The target was the isochorismatase family protein YecD from Pseudomonadota.

Target sequence: MRSPLPPRGAVLLLIDLQCAIDHPSWGERNNPGAERQVARLLAHWRAQGWPVWHVRHDSTDATSHYRPGQPGHAFKPETAPIAGESIIPKQTNSAFIGTDLEKTLRDHGHDALVVAGVITNNSVEATVRMAGNLGLQAWLVADGCFTFARTDWHGTPRSAEDIHAMSLANLDGEYCTVVTADALLNALG

Starting minibinder sequence: MKKDLTQEQRDAIAEAERAKDPDLDWKLRMVDKALEFAEEYPERREHYMKQLEVALASIIEQVAQ

Co-folded model of the target and the binder:
Amino acid sequence: MRSPLPPRGAVLLLIDLQCAIDHPSWGERNNPGAERQVARLLAHWRAQGWPVWHVRHDSTDATSHYRPGQPGHAFKPETAPIAGESIIPKQTNSAFIGTDLEKTLRDHGHDALVVAGVITNNSVEATVRMAGNLGLQAWLVADGCFTFARTDWHGTPRSAEDIHAMSLANLDGEYCTVVTADALLNALG
Amino acid sequence: MKKDLTQEQRDAIAEAERAKDPDLDWKLRMVDKALEFAEEYPERREHYMKQLEVALASIIEQVAQ
């Protein structure tokens, strides 16, 4: 079912917004304003008393900056959790695998998610795709997500924006509804 | 801003620069951001100062090796 906007009180689900994502080894990113857009959504959700849940990636890779105990594991200050907001640790790309996310959503009667975070084509895509397959309604905030440049399977370099746009295109209409932060805030304001 | 750091913390940063820690700039940006947010949101100062301490501990640990 296509709905252009989420209901009031939808869960804001933030994916992997941890300091590791700023490490220079990732290369050039798109959407340099994404954290500001997420902060705007957070301010609104907090003012309304709507649920905010933070997915924390706990990498099992010994060399990852996302590994617990590394400085990169900490949440980015711009979008960090506050008291009363849930933290959902995960070890895979999907926030639903090996976590209590689905059960907790169902137990609280939540079936609508507004999703933002990183990286667009990995944890964000995996989580949104699974949300759609589970029958949840998902809205993906395009300008609240980012990724990095990557060489495609044929060896052609693709910019971060190319990778981001293709991931959104594959998800939109099939697993979620892609929106902007402004569209949400103007409608839900 | 580094002016709010202890002398021990400033010395560790100077030592890390001499050791050419390839991640030092990234760690210092985390320290700077944590200080900014601790000043802007004093009700959550302890949270941001803990993040700062983790980044500094990583700098200090690298220098000790």
């Amino acid at each position: 079912m296509r709905s252009p906007l989420p209901p009031r009180g939808a869960v804001l689900l933030l994916i992997d917004l941890q300091c590791a994502i700023d490490h220079p080894s990732w290369g050039e990113r798109n959407n340099p304003g994404a954290e500001r857009q997420v902060a705007r959504l957070l301010a609104h959700w907090r003012a309304q008393g709507w649920p905010v849940w933070h997915v924390r990636h706990d990498s099992t890779d010994a060399t990852s900056h996302y590994r617990p105990g590394q400085p990169g594991h900490a949440f980015k200050p711009e979008t960090a959790p506050i008291a009363g907001e849930s933290i959902i640790p995960k070890q895979t790309n999907s926030a639903f695998i090996g976590t209590d996310l689905e059960k907790t959503l169902r137990d609280h009667g939540h079936d609508a998610l507004v999703v933002a975070g990183v990286i667009t084509n990995n944890s964000v895509e995996a989580t949104v795709r699974m949300a759609g397959n589970l029958g949840l309604q998902a809205w993906l905030v395009a300008d609240g997500c980012f990724t990095f440049a990557r060489t495609d399977w044929h060896g052609t370099p693709r910019s971060a924006e190319d990778i981001h746009a293709m991931s959104l295109a594959n998800l939109d209409g099939e697993y979620c509804t892609v929106v902007t932060a402004d569209a949400l805030l103007n409608a839900l304001g | 801003m580094k002016k709010d750091l202890t002398q021990e913390q400033r010395d560790a940063i100077a030592e890390a620069e001499r050791a050419k820690d390839p991640d030092l700039d990234w760690k210092l940006r985390m320290v700077d951001k944590a200080l900014e947010f601790a000043e802007e949101y004093p009700e959550r100062r302890e949270h941001y100062m803990k993040q700062l301490e983790v980044a500094l501990a990583s700098i200090i640990e690298q220098v000790a090796q």

All structures and changes in binding were computational predictions, and none was checked by experiment.

## Mutant 1: R44Q+Q51H

The binder mutations R44Q+Q51H were expected to reduce affinity, so the starting design remained the running best. In a binder loop, R44Q removed a positive charge near target R46 but gave up most of the packing against target I82. On helix 3, H51 kept the hydrogen bond to the backbone of target F75, while its packing shifted from target A74 to F75. Lost packing may have outweighed any relief of charge repulsion.

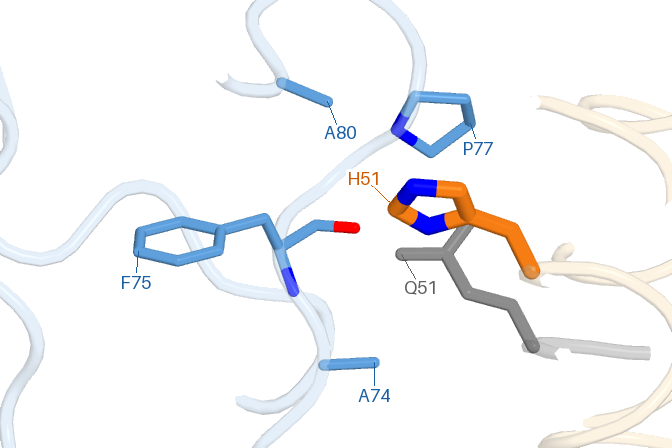
Q51H beside target A74, F75, P77 and A80, with the old side chain in gray, the new one in orange and target residues in blue. In every panel, a dashed line is a polar contact in that particular model; some don't hold up in repeat predictions, and the text doesn't count them.

## Mutant 2: H47P+A55V

H47P+A55V, both on helix 3, ranked better and became the running best. H47 had only grazed target A80, and P47 made no lasting contact with the target. Position 55 brushed target P71 both before and after the mutation. Valine offers more nonpolar surface to a proline ring than alanine does, but the contacts did not explain the gain.

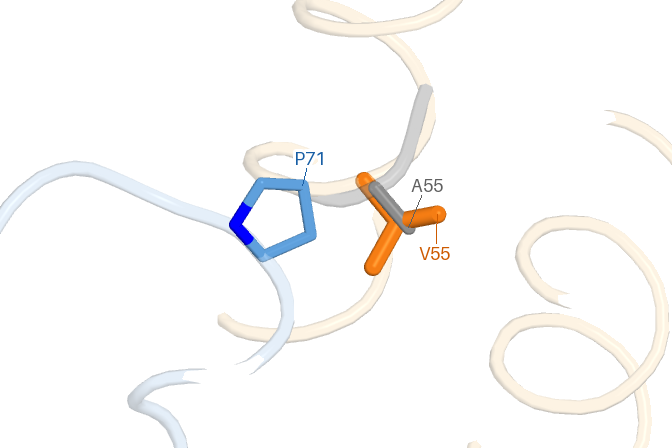
A55V next to target P71.

## Mutant 3: W26F+K33R

W26F+K33R ranked far worse and was discarded. The mutant could not be placed reliably on the target, leaving only the old contacts to interpret. On helix 2, W26 had hydrogen-bonded to the backbone of target C19 and packed among target D22, H23, P24, H65 and G72. K33 had rested against target P77 and formed a salt bridge with target E78. Phenylalanine is smaller than tryptophan and lacks its ring NH, while arginine keeps lysine's charge in a different shape, so either mutation could have disturbed the fit.

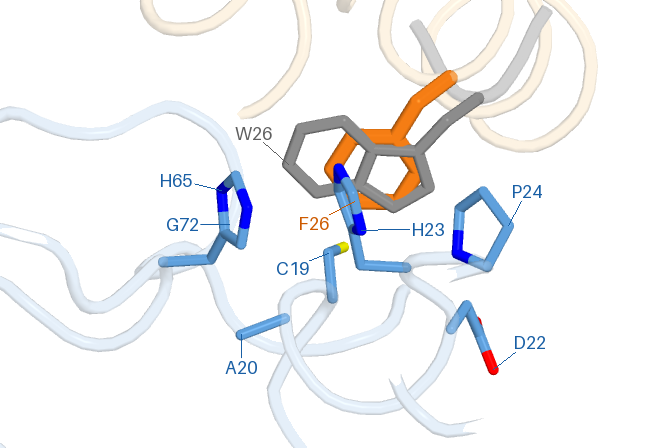
W26F among target C19, D22, H23, P24, H65 and G72.

## Mutant 4: M30Q+M49Y

M30Q+M49Y was expected to reduce affinity greatly and was not kept. M30 on helix 2 had packed against target C19 and P71, whereas Q30 only skimmed target C19 and D22. Nearby, binder K33 stopped packing against target E78, gained a salt bridge with target D22 and approached the like charge of target K76. Position 49 had no consistent target contact in either form. A polar amide probably suited the nonpolar patch poorly, although an effect of Y49 on the binder's fold could not be excluded.

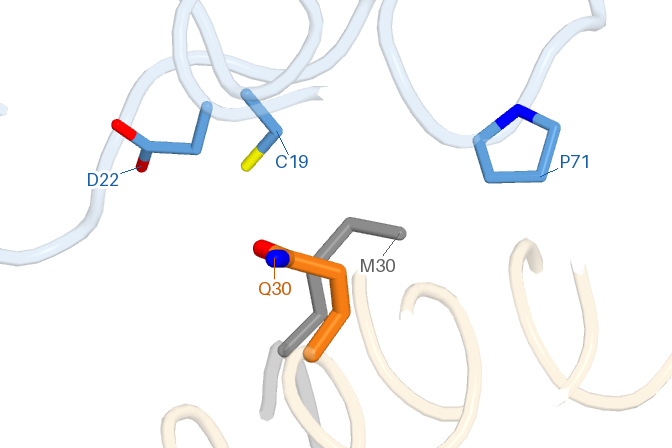
M30Q with target C19, D22 and P71.

## Mutant 5: D23Q+F37Y

D23Q+F37Y was expected to enhance affinity, and both helix 2 mutations were carried forward. Q23 packed against target H23, to which D23 had been hydrogen-bonded. Y37 covered target P77 and E78 just as F37 had. Elsewhere, binder P22 gained packing against target P24, and binder V54 against target P71. The benefit may have come from this broader contact, but it could not be assigned to either mutation alone.

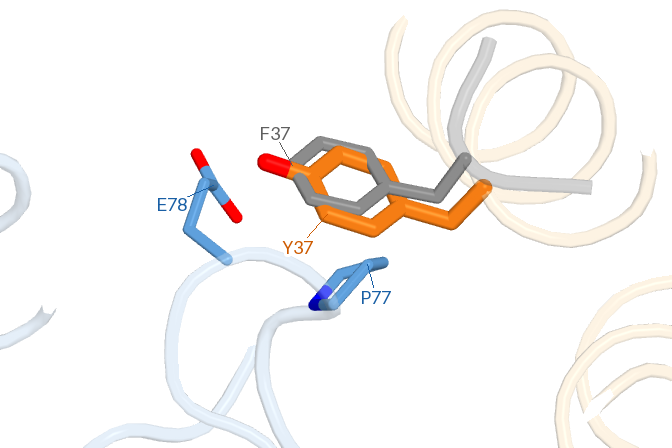
F37Y beside target P77 and E78.

## Mutant 6: M30I+Y37F

With M30I+Y37F the design ranked far worse, leaving the running best unchanged. Both positions kept their partners, I30 lying against target C19 and P71, and F37 against target P77 and E78. Binder W26 gained contact with target P71, but the packing just acquired by binder P22 and V54 disappeared. Isoleucine branches close to the backbone and adapts less readily than methionine, which may have shifted how the helix sat in this background.

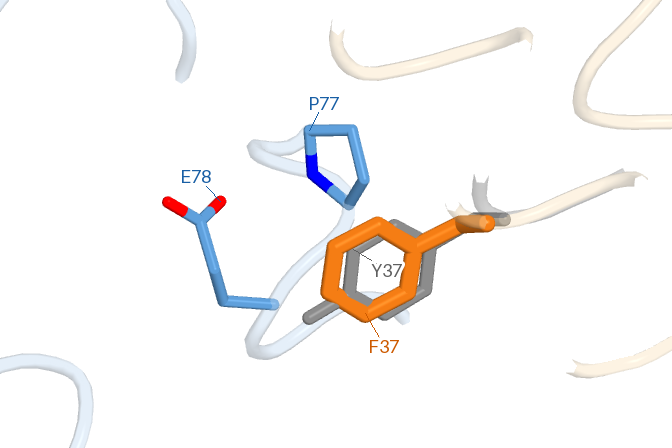
Y37F beside target P77 and E78.

## Mutant 7: Q23D+M30I+A34L+Y37F

Q23D+M30I+A34L+Y37F ranked better and became the running best. On helix 2, L34 packed against target P77, which A34 had scarcely reached. D23 recovered the hydrogen bond to target H23, and binder Y48 gained one to the backbone of target P77. I30 packed against target C19 but not P71, F37 stayed on target P77 and E78, and binder P22 and V54 again lost their packing.

This design differed from mutant 6 only by Q23D+A34L, so that pair more than offset the earlier setback. Leucine plausibly filled a space beside the target proline, although its contribution was not separated from that of the aspartate.

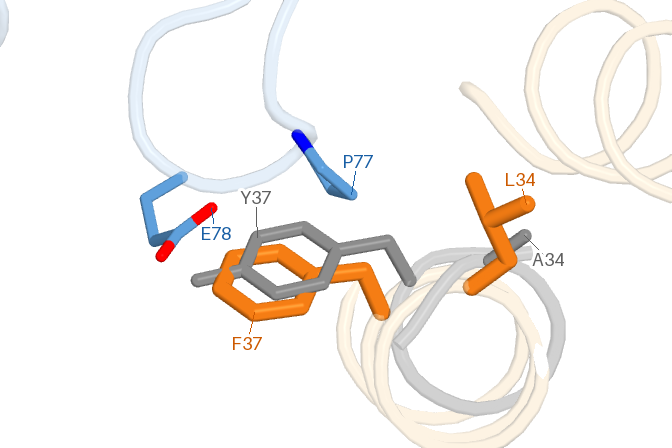
Y37F and A34L with target P77 and E78.

## Mutant 8: F37M+S58M

A large reduction in affinity was expected for F37M+S58M, and the pair was dropped. M37 still met target P77 and E78, while M58 on helix 3 reached target G69 and Q70 as well as P71, the serine's partner. Binder D23 added packing against target H23. However, binder Y48 lost its hydrogen bond to target P77, and binder V55 lost the packing against target P71 that it made in the running best. Losing a rigid ring at 37 or adding bulk at 58 may have unsettled helix 3.

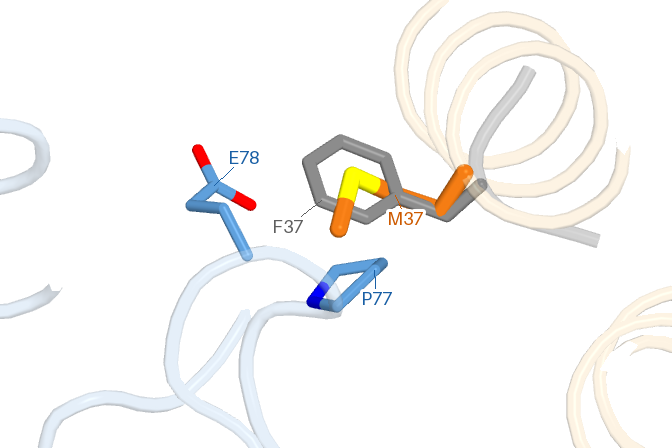
F37M next to target P77 and E78.

## Mutant 9: K33L+Y48A

K33L+Y48A ranked far worse and was rejected, with no dependable model of its complex. In the running best, K33 and Y48 both packed against target P77, the lysine adding a salt bridge to target E78 and the tyrosine a hydrogen bond to the proline's backbone. Leucine has no charge, and alanine has neither ring nor hydroxyl. The pair therefore probably weakened the hold of two helices on the same target segment.

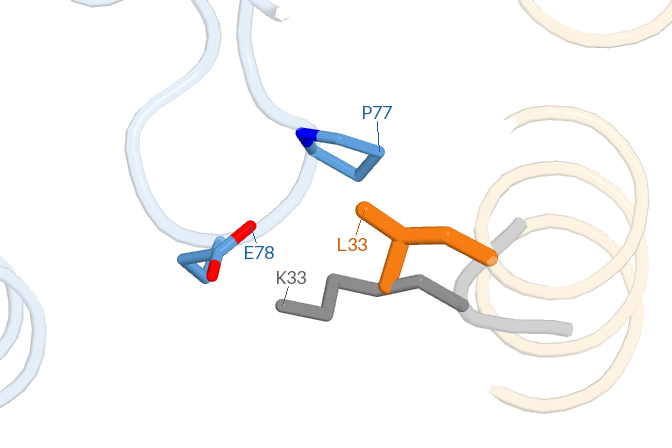
K33L with target P77 and E78.

## Mutant 10: D23E+I30F

D23E+I30F was expected to reduce affinity sharply, and the running best stood. The longer E23 preserved the hydrogen bond to target H23. F30 extended beyond target C19 to target A74 and P77, while binder Q51 lost its hydrogen bond to the backbone of target F75. The large ring may have crowded that part of the interface, gaining nonpolar contact at the cost of a well-placed polar one.

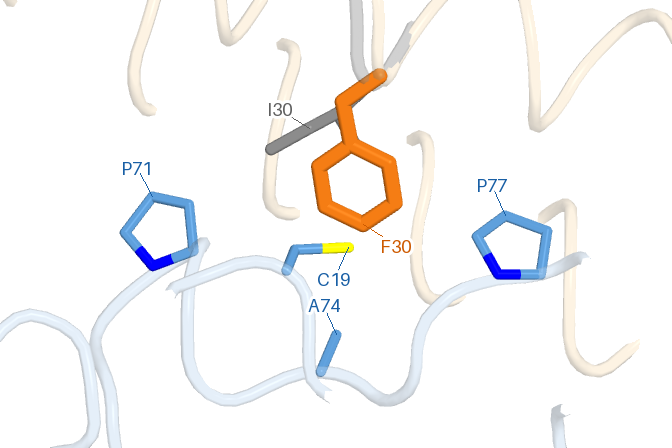
I30F among target C19, P71, A74 and P77.

## Mutant 11: L34S+F37I+Y48Q+V55A

L34S+F37I+Y48Q+V55A ranked far worse and was set aside. S34 hardly reached target P77, and Q48 still packed against that proline but lacked the tyrosine's hydrogen bond. I37 retained contact with target P77 and E78, as did A55 with target P71. New packing by binder D23, I30 and V54, against target H23, P71 and Q70 respectively, did not compensate. Shrinking three side chains around target P77 was a likely cause of the decline.

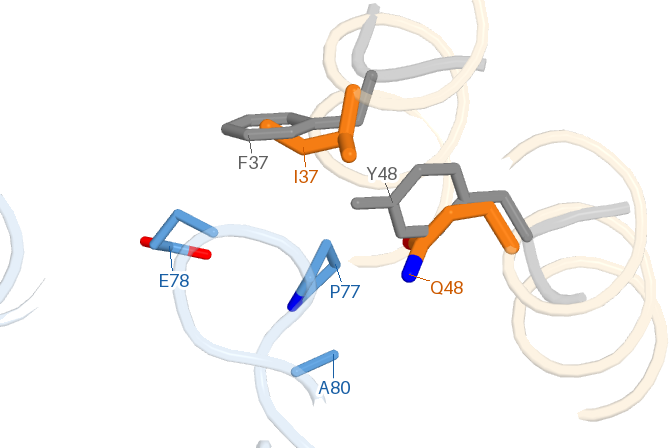
F37I and Y48Q near target P77, E78 and A80.

## Mutant 12: R29V+F37Y

R29V+F37Y was expected to reduce affinity substantially and was not retained. R29 on helix 2 had lightly touched target D22 and P24, whereas V29 made no persistent contact. Y37 packed against target P77 and E78 like F37, but binder V55 lost its packing against target P71. Because F37Y had been part of an improvement in mutant 5, R29V was the more obvious suspect, perhaps through lost attraction to target D22 or valine's lower helix propensity. Tyrosine might also have fitted less well now that L34 was present.

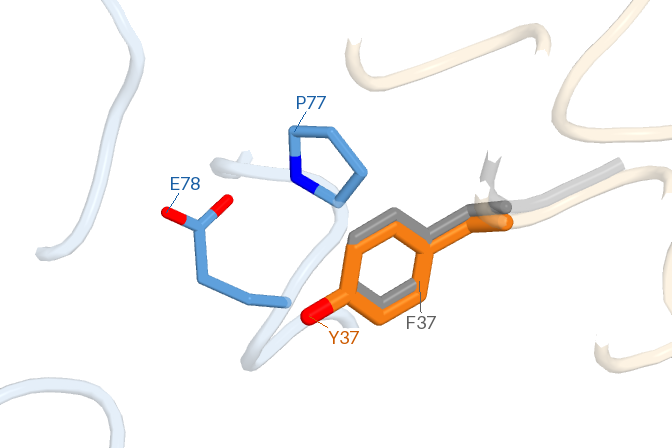
F37Y with target P77 and E78.

## Mutant 13: W26F+L34I

W26F+L34I ranked far worse, so neither mutation was kept. F26 remained against most of the tryptophan's neighbors but lost both the hydrogen bond to target C19 and the packing against target H65. I34 made only glancing contact with target P77, although binder I30 gained packing against target P71. The result suggested that the indole at 26, the shape of leucine at 34, or both mattered beyond simple hydrophobicity.

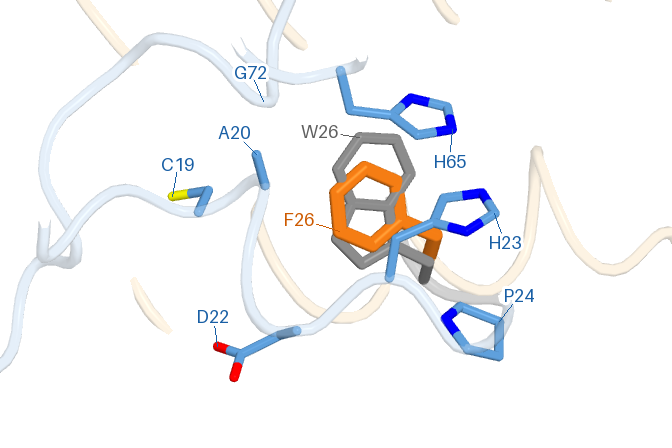
W26F surrounded by target C19, D22, H23, P24, H65 and G72.

## Mutant 14: D23M+K33M+R44Y+Y48R

D23M+K33M+R44Y+Y48R was expected to reduce affinity greatly and was abandoned. Its placement on the target was too uncertain for new contacts to be read. The methionines replaced the side chains that had hydrogen-bonded to target H23 and paired with target E78, and Y48R removed the ring and hydroxyl from beside target P77. These losses presumably outweighed any benefit of R44Y, which removed a like charge near target R46.

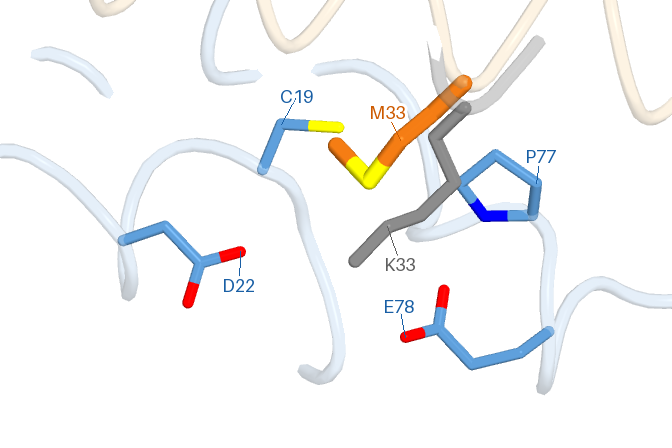
K33M with target C19, D22, P77 and E78.

## Mutant 15: E15A+E43D

E15A+E43D was expected to leave affinity essentially unchanged and did not displace the running best. Neither position 15 on helix 1 nor position 43 in a loop had a stable target contact before or after mutation, consistent with the neutral result.

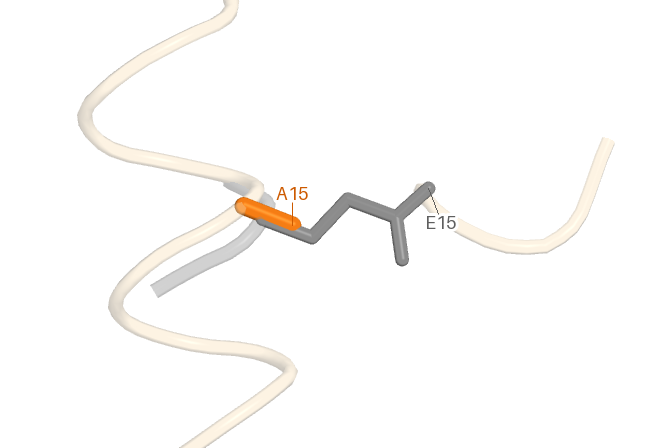
E15A, with no target residue near enough to be drawn.

## The final design and the target's preferences

Mutant 7 was the best design overall. It carried M30I+A34L+H47P+A55V relative to the starting design, ranked far better than it and had a confidently predicted interface.

Final sequence: MKKDLTQEQRDAIAEAERAKDPDLDWKLRIVDKLLEFAEEYPERREPYMKQLEVVLASIIEQVAQ

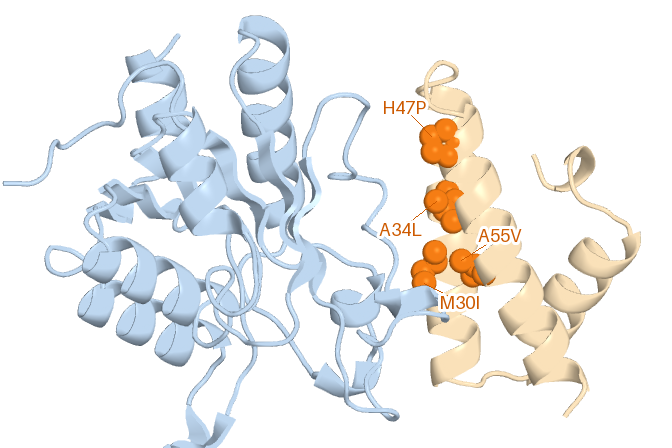
The final complex, with the target in pale blue, the binder in pale orange and side chains that differ from the start as orange spheres.

The predictions favored an interface carried by binder helices 2 and 3, although single-position preferences remained inferences because mutations always came in groups. Around target C19 and H23, they favored tryptophan at 26, with its broad ring and hydrogen bond donor, and a polar aspartate or glutamine at 23. Position 30 suited a medium-sized nonpolar side chain, either methionine or, when accompanied by D23 and L34, isoleucine.

Around target P77 and E78, they favored lysine at 33 for the salt bridge, leucine at 34, an aromatic ring at 37 (phenylalanine in the best design) and tyrosine at 48 for packing and a backbone hydrogen bond. Binder Q51 added a hydrogen bond to target F75, R44 lay against target I82, and K27, V55 and S58 covered target P71.

The predictions argued against replacing W26 or K33, placing glutamine or phenylalanine at 30, and shrinking the side chains around target P77. Added packing was repeatedly a poor exchange when the hydrogen bonds from binder W26, Y48 or Q51 to the target backbone were lost with it.